Mutations in an antibody Fv against a bacterial FtsK gamma domain-containing protein

Target, FtsK gamma domain-containing protein: MLGDGQVIGATGLPEADSEGAGGESDALYDQAVRIVTESRRASISGVQRRLKIGYNRAARLIEVMEAAGIVSGPSHNGNREVLAPPPPKD

Starting Fv, numbered sequentially along each chain: VH: QVQLQQSGPRLVRPSQTLSLTCAISGDSVKSLIEIWSWIRQSPSRGLEWLGRTFKLLPGLNDYAVSVKSRITVNPDTSRNQFTLQLNSVTPEDTALYYCAREEFPPLAFAIWGQGTLVTVSS VL: QSALTQPASVSGSPGQSITISCTGTSSDVFLFKYLSWYQQHPDKAPKVLLYEVSKRPSGVSSRFSGSKSGNTASLTISGLQAEDQADYHCSSVLGGRYWVFGGGTKLTVL

Backbone model:
Amino acid sequence: MLGDGQVIGATGLPEADSEGAGGESDALYDQAVRIVTESRRASISGVQRRLKIGYNRAARLIEVMEAAGIVSGPSHNGNREVLAPPPPKD
Amino acid sequence: QVQLQQSGPRLVRPSQTLSLTCAISGDSVKSLIEIWSWIRQSPSRGLEWLGRTFKLLPGLNDYAVSVKSRITVNPDTSRNQFTLQLNSVTPEDTALYYCAREEFPPLAFAIWGQGTLVTVSS
Amino acid sequence: QSALTQPASVSGSPGQSITISCTGTSSDVFLFKYLSWYQQHPDKAPKVLLYEVSKRPSGVSSRFSGSKSGNTASLTISGLQAEDQADYHCSSVLGGRYWVFGGGTKLTVL
Repeated sequence: MLGDGQVIGATGLPEADSEGAGGESDALYDQAVRIVTESRRASISGVQRRLKIGYNRAARLIEVMEAAGIVSGPSHNGNREVLAPPPPKD
Repeated sequence: QVQLQQSGPRLVRPSQTLSLTCAISGDSVKSLIEIWSWIRQSPSRGLEWLGRTFKLLPGLNDYAVSVKSRITVNPDTSRNQFTLQLNSVTPEDTALYYCAREEFPPLAFAIWGQGTLVTVSS
Repeated sequence: QSALTQPASVSGSPGQSITISCTGTSSDVFLFKYLSWYQQHPDKAPKVLLYEVSKRPSGVSSRFSGSKSGNTASLTISGLQAEDQADYHCSSVLGGRYWVFGGGTKLTVL
């Protein structure tokens, strides 16, 4: 009954493309920010690989970082600058 | 439940430095994207964002153009609080000052302090 | 002058729907993606009503809705009630780094 690939087909990884309230959790955004600020690379593919998430979700995380001023907008060659300093060591 | 509690003087003389503190309680989760802001409100200018800092990304501060030459926002992550310093105040700086924190995931001011009315006059 | 412009006042009667506009003068791509609305009663701090133009935080009545068209975002309050009498503010991020607020709108419930 619930083995409906249609629900799964509409969702892929159910939370990866979710838009509902809390669809992108604080933990996921925090992890993406750590990846970008530690690596000094603001690439969709880098976030995608490290978090094992779909392209659209990784692109959304980078876009939120741009809106928050953590990374720049894309230059004409598509590269983004990491504006935030590296996080302090714990 | 997260709460923001403000403290600081209510009267400041022209040319002095206005200093306010905002303490954040009820949240023990570390986050690199926790952003702390100061916002003021006056009848003539309405709500006016002044500046921000990131709790755990020191040196990533942004300040409104109107105050950038006079403002500093300093985090104190060990006490989970942050301060506003506004130098060389004039009566135009008289306002109700709020601290605010962004609620993740939205880029919005979801949690506000109680407000501190600061009067700048001789 | 703010990059976001709101009417100074609007009024309506109980049960009616009213709309408050927030119009941008900047072509900044984030003005109408991360736009938020706040309600402020006298002597109270602002309280977020909407974020990302139209999303409601938990606990905010579905009578509050948001939309955008062109360079204007709109807050609509349906089924107007006396307690809706308050100031309403829009806010957004300019250039990915700077917050701006609209001038605010005083809603009077007649």

All structures and binding outcomes described here were computed predictions, and none was measured experimentally.

1. VL p.Pro57Ala replaced a CDR-L2 proline that had no persistent contact with the target. Predicted affinity was essentially unchanged, and the starting design remained the incumbent. Ala57 likewise made no lasting contact. The binder shifted and VH Lys30 gained a salt bridge to target Asp90, with no evident net benefit.

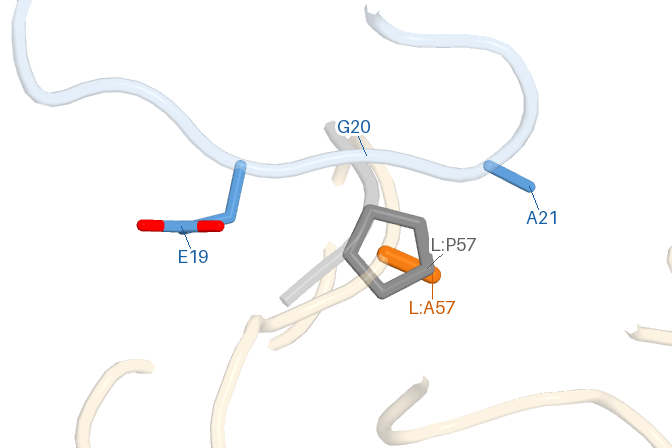
VL p.Pro57Ala with target Glu19, Gly20 and Ala21, showing the old side chain in gray, the new one in orange and target residues in blue. Dashes in these pictures mark polar contacts in a single prediction; the description keeps to bonds found in a majority of the models.

2. VH p.Leu57Ile altered a CDR-H2 leucine that rested against target Pro87. Predicted affinity fell, and the leucine was retained. Ile57 lay against target Pro85 instead, as did VH Leu60, while VL Ser58 gained a main-chain hydrogen bond to target Gly12. Branching closer to the backbone may have fitted this proline-rich loop less well, despite the added contacts.

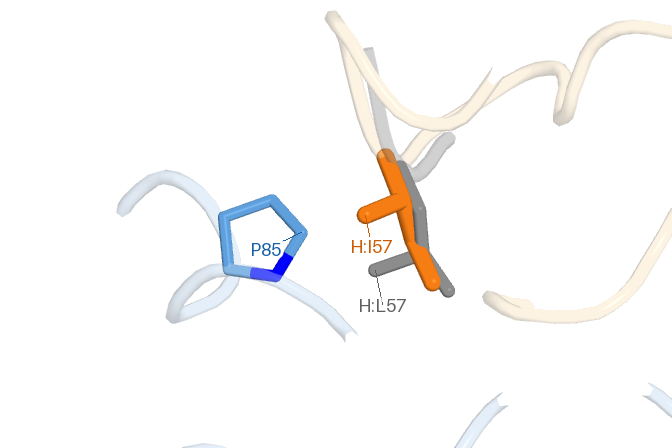
VH p.Leu57Ile beside target Pro85.

3. VH p.Arg52Leu exchanged a CDR-H2 arginine that hydrogen-bonded to the backbone of target Ala68. A large fall in predicted affinity followed, and the mutation was discarded. The variant could not be placed reliably on the target. A leucine side chain is shorter and cannot donate a hydrogen bond, so a polar anchor was probably lost.

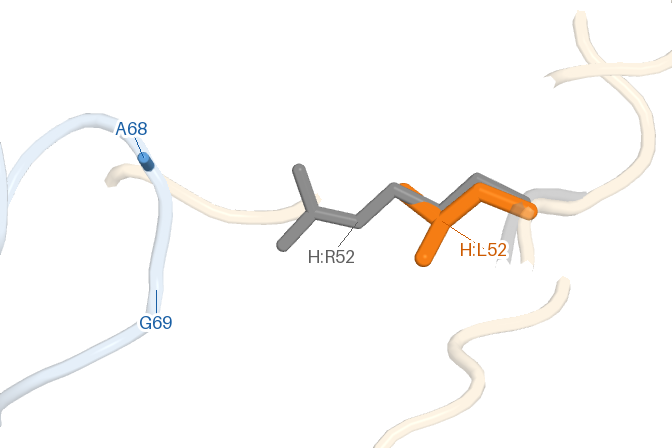
VH p.Arg52Leu overlaid on the incumbent's pose, with target Ala68 and Gly69.

4. VH p.Leu107Ala shortened a CDR-H3 residue that did not consistently touch the target. Predicted affinity dropped, so the incumbent stood. Ala107 made no stable contact either, but the binder moved, separating VH Leu32 from target Pro87 and VH Pro105 from target Tyr29. The leucine's bulk may have supported the loop arrangement behind those contacts.

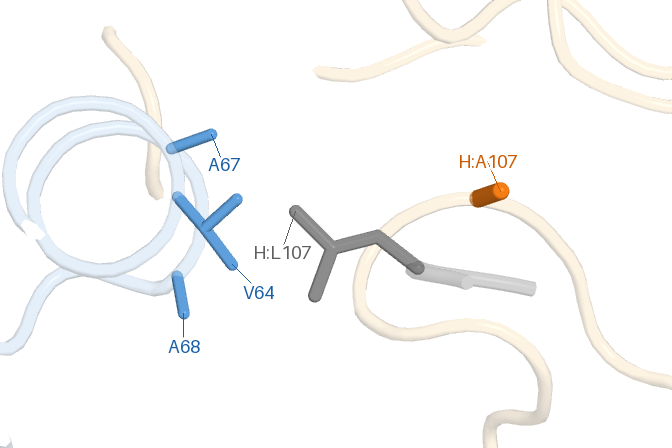
VH p.Leu107Ala with target Val64, Ala67 and Ala68.

5. VL p.Lys33Ser replaced a CDR-L1 lysine that lay against target Glu63 and formed a salt bridge with it. Predicted affinity held level, and the mutation was not carried forward. Ser33 had no regular target partner. The ion pair apparently contributed little, as is common where water competes for charged groups.

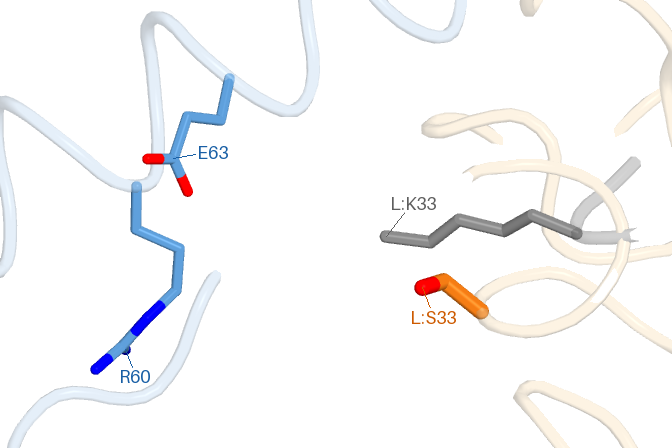
VL p.Lys33Ser near target Arg60 and Glu63.

6. VH p.Leu32Lys changed a CDR-H1 leucine that nestled against target Val33, Arg34 and Pro87 and made a backbone hydrogen bond to target Asp30. Predicted affinity fell steeply, leaving the incumbent in place. No dependable binding arrangement emerged. A positive charge was probably costly on this largely nonpolar patch, particularly beside target Arg34.

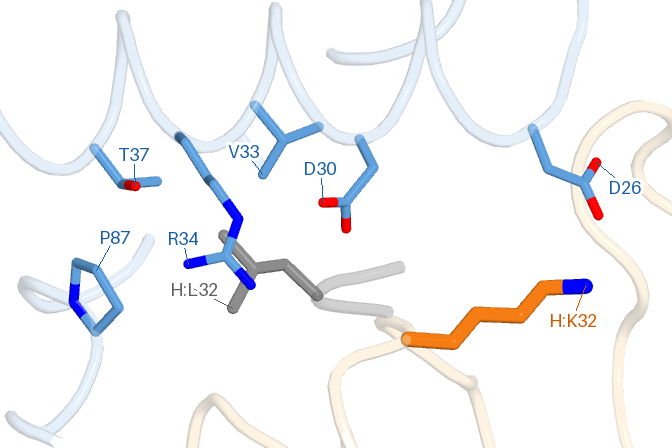
VH p.Leu32Lys overlaid on the incumbent's pose, with target Asp30, Val33, Arg34 and Pro87.

7. VH p.Pro105Gly removed a CDR-H3 proline ring that sat against target Tyr29. There was little change in predicted affinity, and the proline was kept. Gly105 only grazed target Tyr29, Arg60 and Val64. In the shifted complex, VH Phe104 reached target Met65 and VL Tyr34 hydrogen-bonded to target Glu63. The ring's contact may have been minor, or offset by these gains.

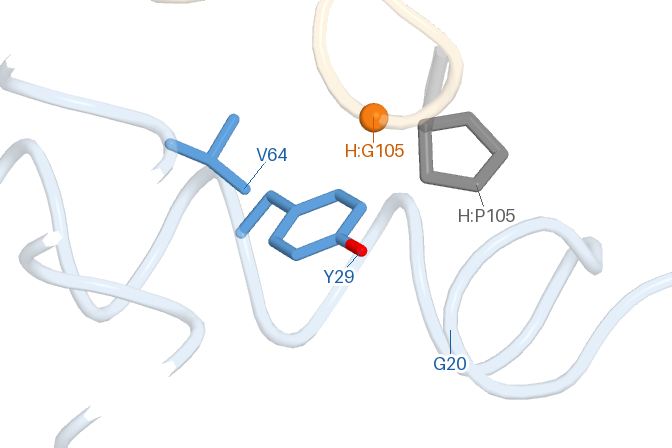
VH p.Pro105Gly with target Gly20, Tyr29 and Val64.

8. VL p.Tyr34His substituted a CDR-L1 tyrosine that leaned on target Ala67. The variant showed a sharp fall in predicted affinity and was set aside. Its position on the target was too uncertain to assign contacts. The smaller, more polar imidazole may have covered this nonpolar part of the helix poorly.

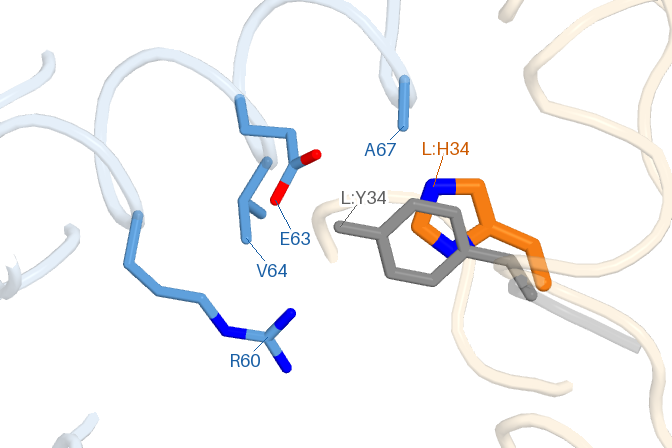
VL p.Tyr34His overlaid on the incumbent's pose, with target Glu63, Val64 and Ala67.

9. VH p.Leu60Phe enlarged a CDR-H2 residue that touched target Ala84. Predicted affinity rose, and the variant became the incumbent. With the binder repositioned, Phe60 extended across target Leu83, Ala84 and Pro85. The broad aromatic ring probably buried more of this hydrophobic loop than leucine could.

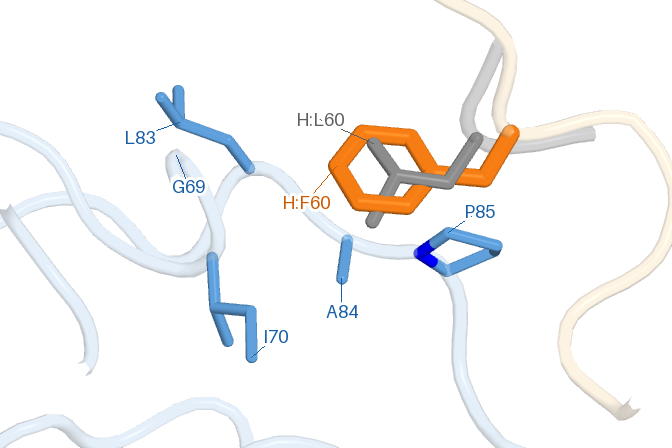
VH p.Leu60Phe alongside target Leu83, Ala84 and Pro85.

10. VL p.Glu52Leu replaced a CDR-L2 glutamate that, in the new incumbent, formed a salt bridge with target Arg60. Predicted affinity stayed about the same, and the glutamate was retained. Leu52 found no lasting partner, while the binder moved and VH Phe104 met target Met65. The salt bridge seemed dispensable, although the new packing may have masked its loss.

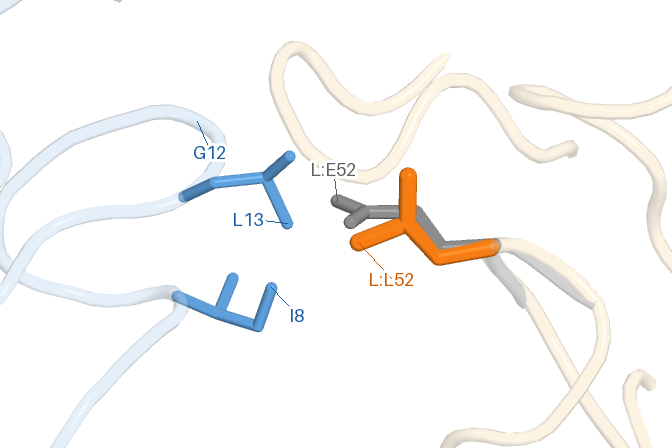
VL p.Glu52Leu with target Ile8, Gly12 and Leu13.

11. VH p.Pro105Ser put a small polar residue in place of the CDR-H3 proline adjoining target Tyr29. The mutation left predicted affinity much as it was and was not adopted. The pose altered, and Ser105 made no consistent target contact. Together with the glycine result, this suggested that neither the proline's packing nor its rigidity was essential here.

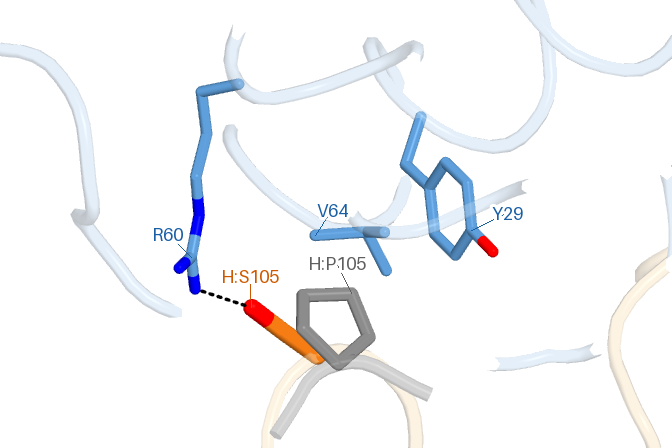
VH p.Pro105Ser near target Tyr29, Arg60 and Val64.

12. VH p.Phe104Trp expanded a CDR-H3 ring that contacted target Tyr29, Val33, Val64, Ala68 and Ile70. No clear change in predicted affinity resulted, so the phenylalanine stayed. Trp104 lay against target Ser25, Asp26, Tyr29 and Val64 and hydrogen-bonded to that aspartate. As the binder shifted, VH Pro105 left target Tyr29. The new polar interaction may have roughly balanced the hydrophobic packing given up.

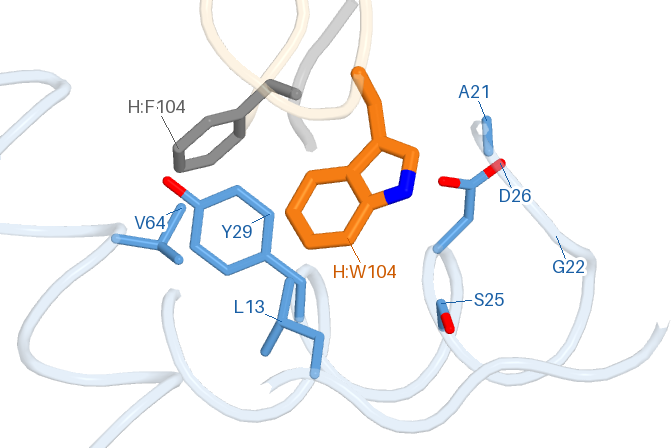
VH p.Phe104Trp among target Ser25, Asp26, Tyr29 and Val64.

13. VL p.Tyr51Thr exchanged a framework tyrosine that abutted target Pro14. Predicted affinity was comparable to that of the incumbent, which was kept. Thr51 had no stable target contact, and a change of pose removed both the hydrogen bond from VH Ser31 to target Asp30 and the contact of VH Ile33 with target Val33. The contacts did not explain why these losses were tolerated.

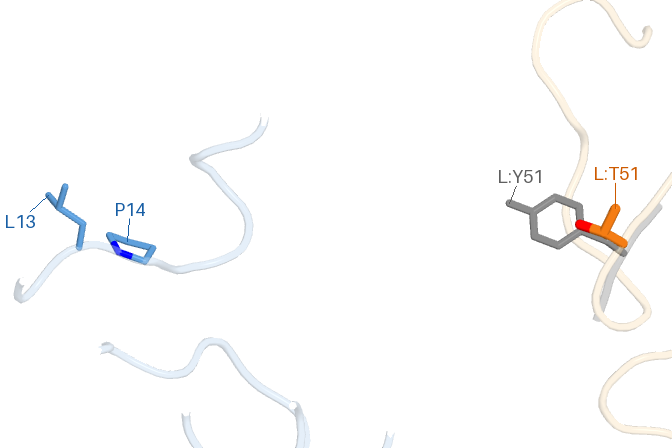
VL p.Tyr51Thr beside target Leu13 and Pro14.

14. VH p.Ile33Asn replaced a CDR-H1 isoleucine seated against target Asp26, Tyr29 and Val33. Predicted affinity fell greatly, and the mutation was rejected. In the altered pose, Asn33 touched only target Tyr29. A polar amide was probably a poor match for the hydrophobic helix face that isoleucine had covered.

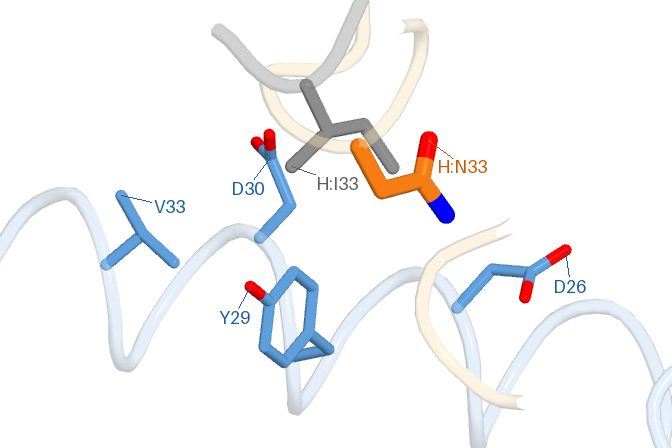
VH p.Ile33Asn with target Asp26, Tyr29, Asp30 and Val33.

15. VH p.Pro106Ser changed a CDR-H3 proline that had no sustained contact with the target. A rise in predicted affinity made this variant the incumbent. Ser106 formed no lasting contact itself, but the binder shifted, bringing VH Phe104 against target Met65 and VL Tyr34 against target Val64. A more flexible loop may have let these rings settle better. The Met65 contact alone was an unlikely cause, having appeared without benefit in trials 7 and 10.

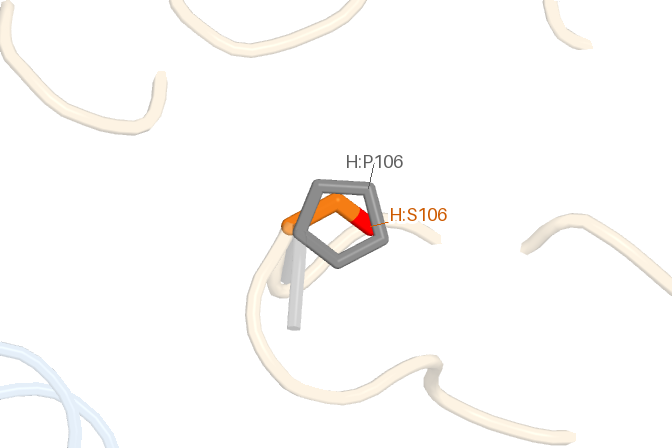
VH p.Pro106Ser, with no target residue near enough to be drawn.

The best design overall carried VH p.Leu60Phe and VH p.Pro106Ser. Its predicted affinity was far above that of the starting design, and its interface was modelled with moderate confidence.

Final Fv: VH: QVQLQQSGPRLVRPSQTLSLTCAISGDSVKSLIEIWSWIRQSPSRGLEWLGRTFKLLPGFNDYAVSVKSRITVNPDTSRNQFTLQLNSVTPEDTALYYCAREEFPSLAFAIWGQGTLVTVSS VL: QSALTQPASVSGSPGQSITISCTGTSSDVFLFKYLSWYQQHPDKAPKVLLYEVSKRPSGVSSRFSGSKSGNTASLTISGLQAEDQADYHCSSVLGGRYWVFGGGTKLTVL

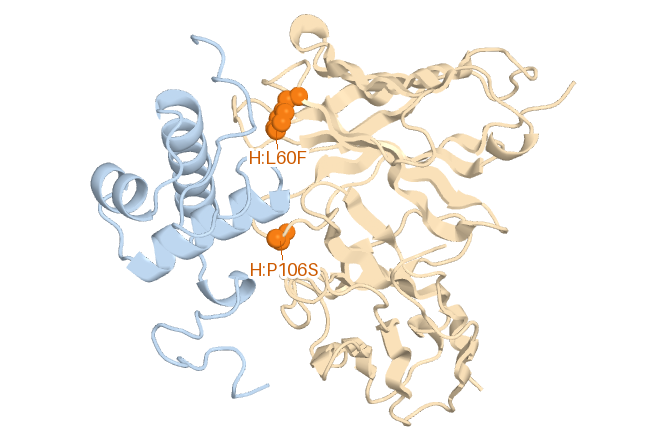
The whole final complex, with the target in pale blue, the binder in pale orange and the side chains of VH Phe60 and Ser106 as orange spheres.

Against this target, the predictions favored hydrophobic coverage of the helices and the proline-rich loop. Aliphatic side chains at VH Leu32 and Ile33 suited the helix bearing target Tyr29 and Val33. Large aromatic rings at VH Phe104, where tryptophan was tolerated, and VL Tyr34 suited the surface around target Val64. The loop from target Leu83 to Pro87 was best served by leucine at VH position 57 and phenylalanine at VH position 60. VH Arg52 appeared to supply an important hydrogen bond to the backbone of target Ala68, whereas the salt bridges to target Arg60 and Glu63 were individually expendable.

Within CDR-H3, the predictions preferred serine to proline at VH position 106 and favored keeping the bulk of VH Leu107, which touched target Val64 and Ala67 in the final model. They argued most strongly against placing charge or polarity at VH positions 32 and 33, making VH position 52 nonpolar, or exchanging VL Tyr34 for a smaller, more polar ring.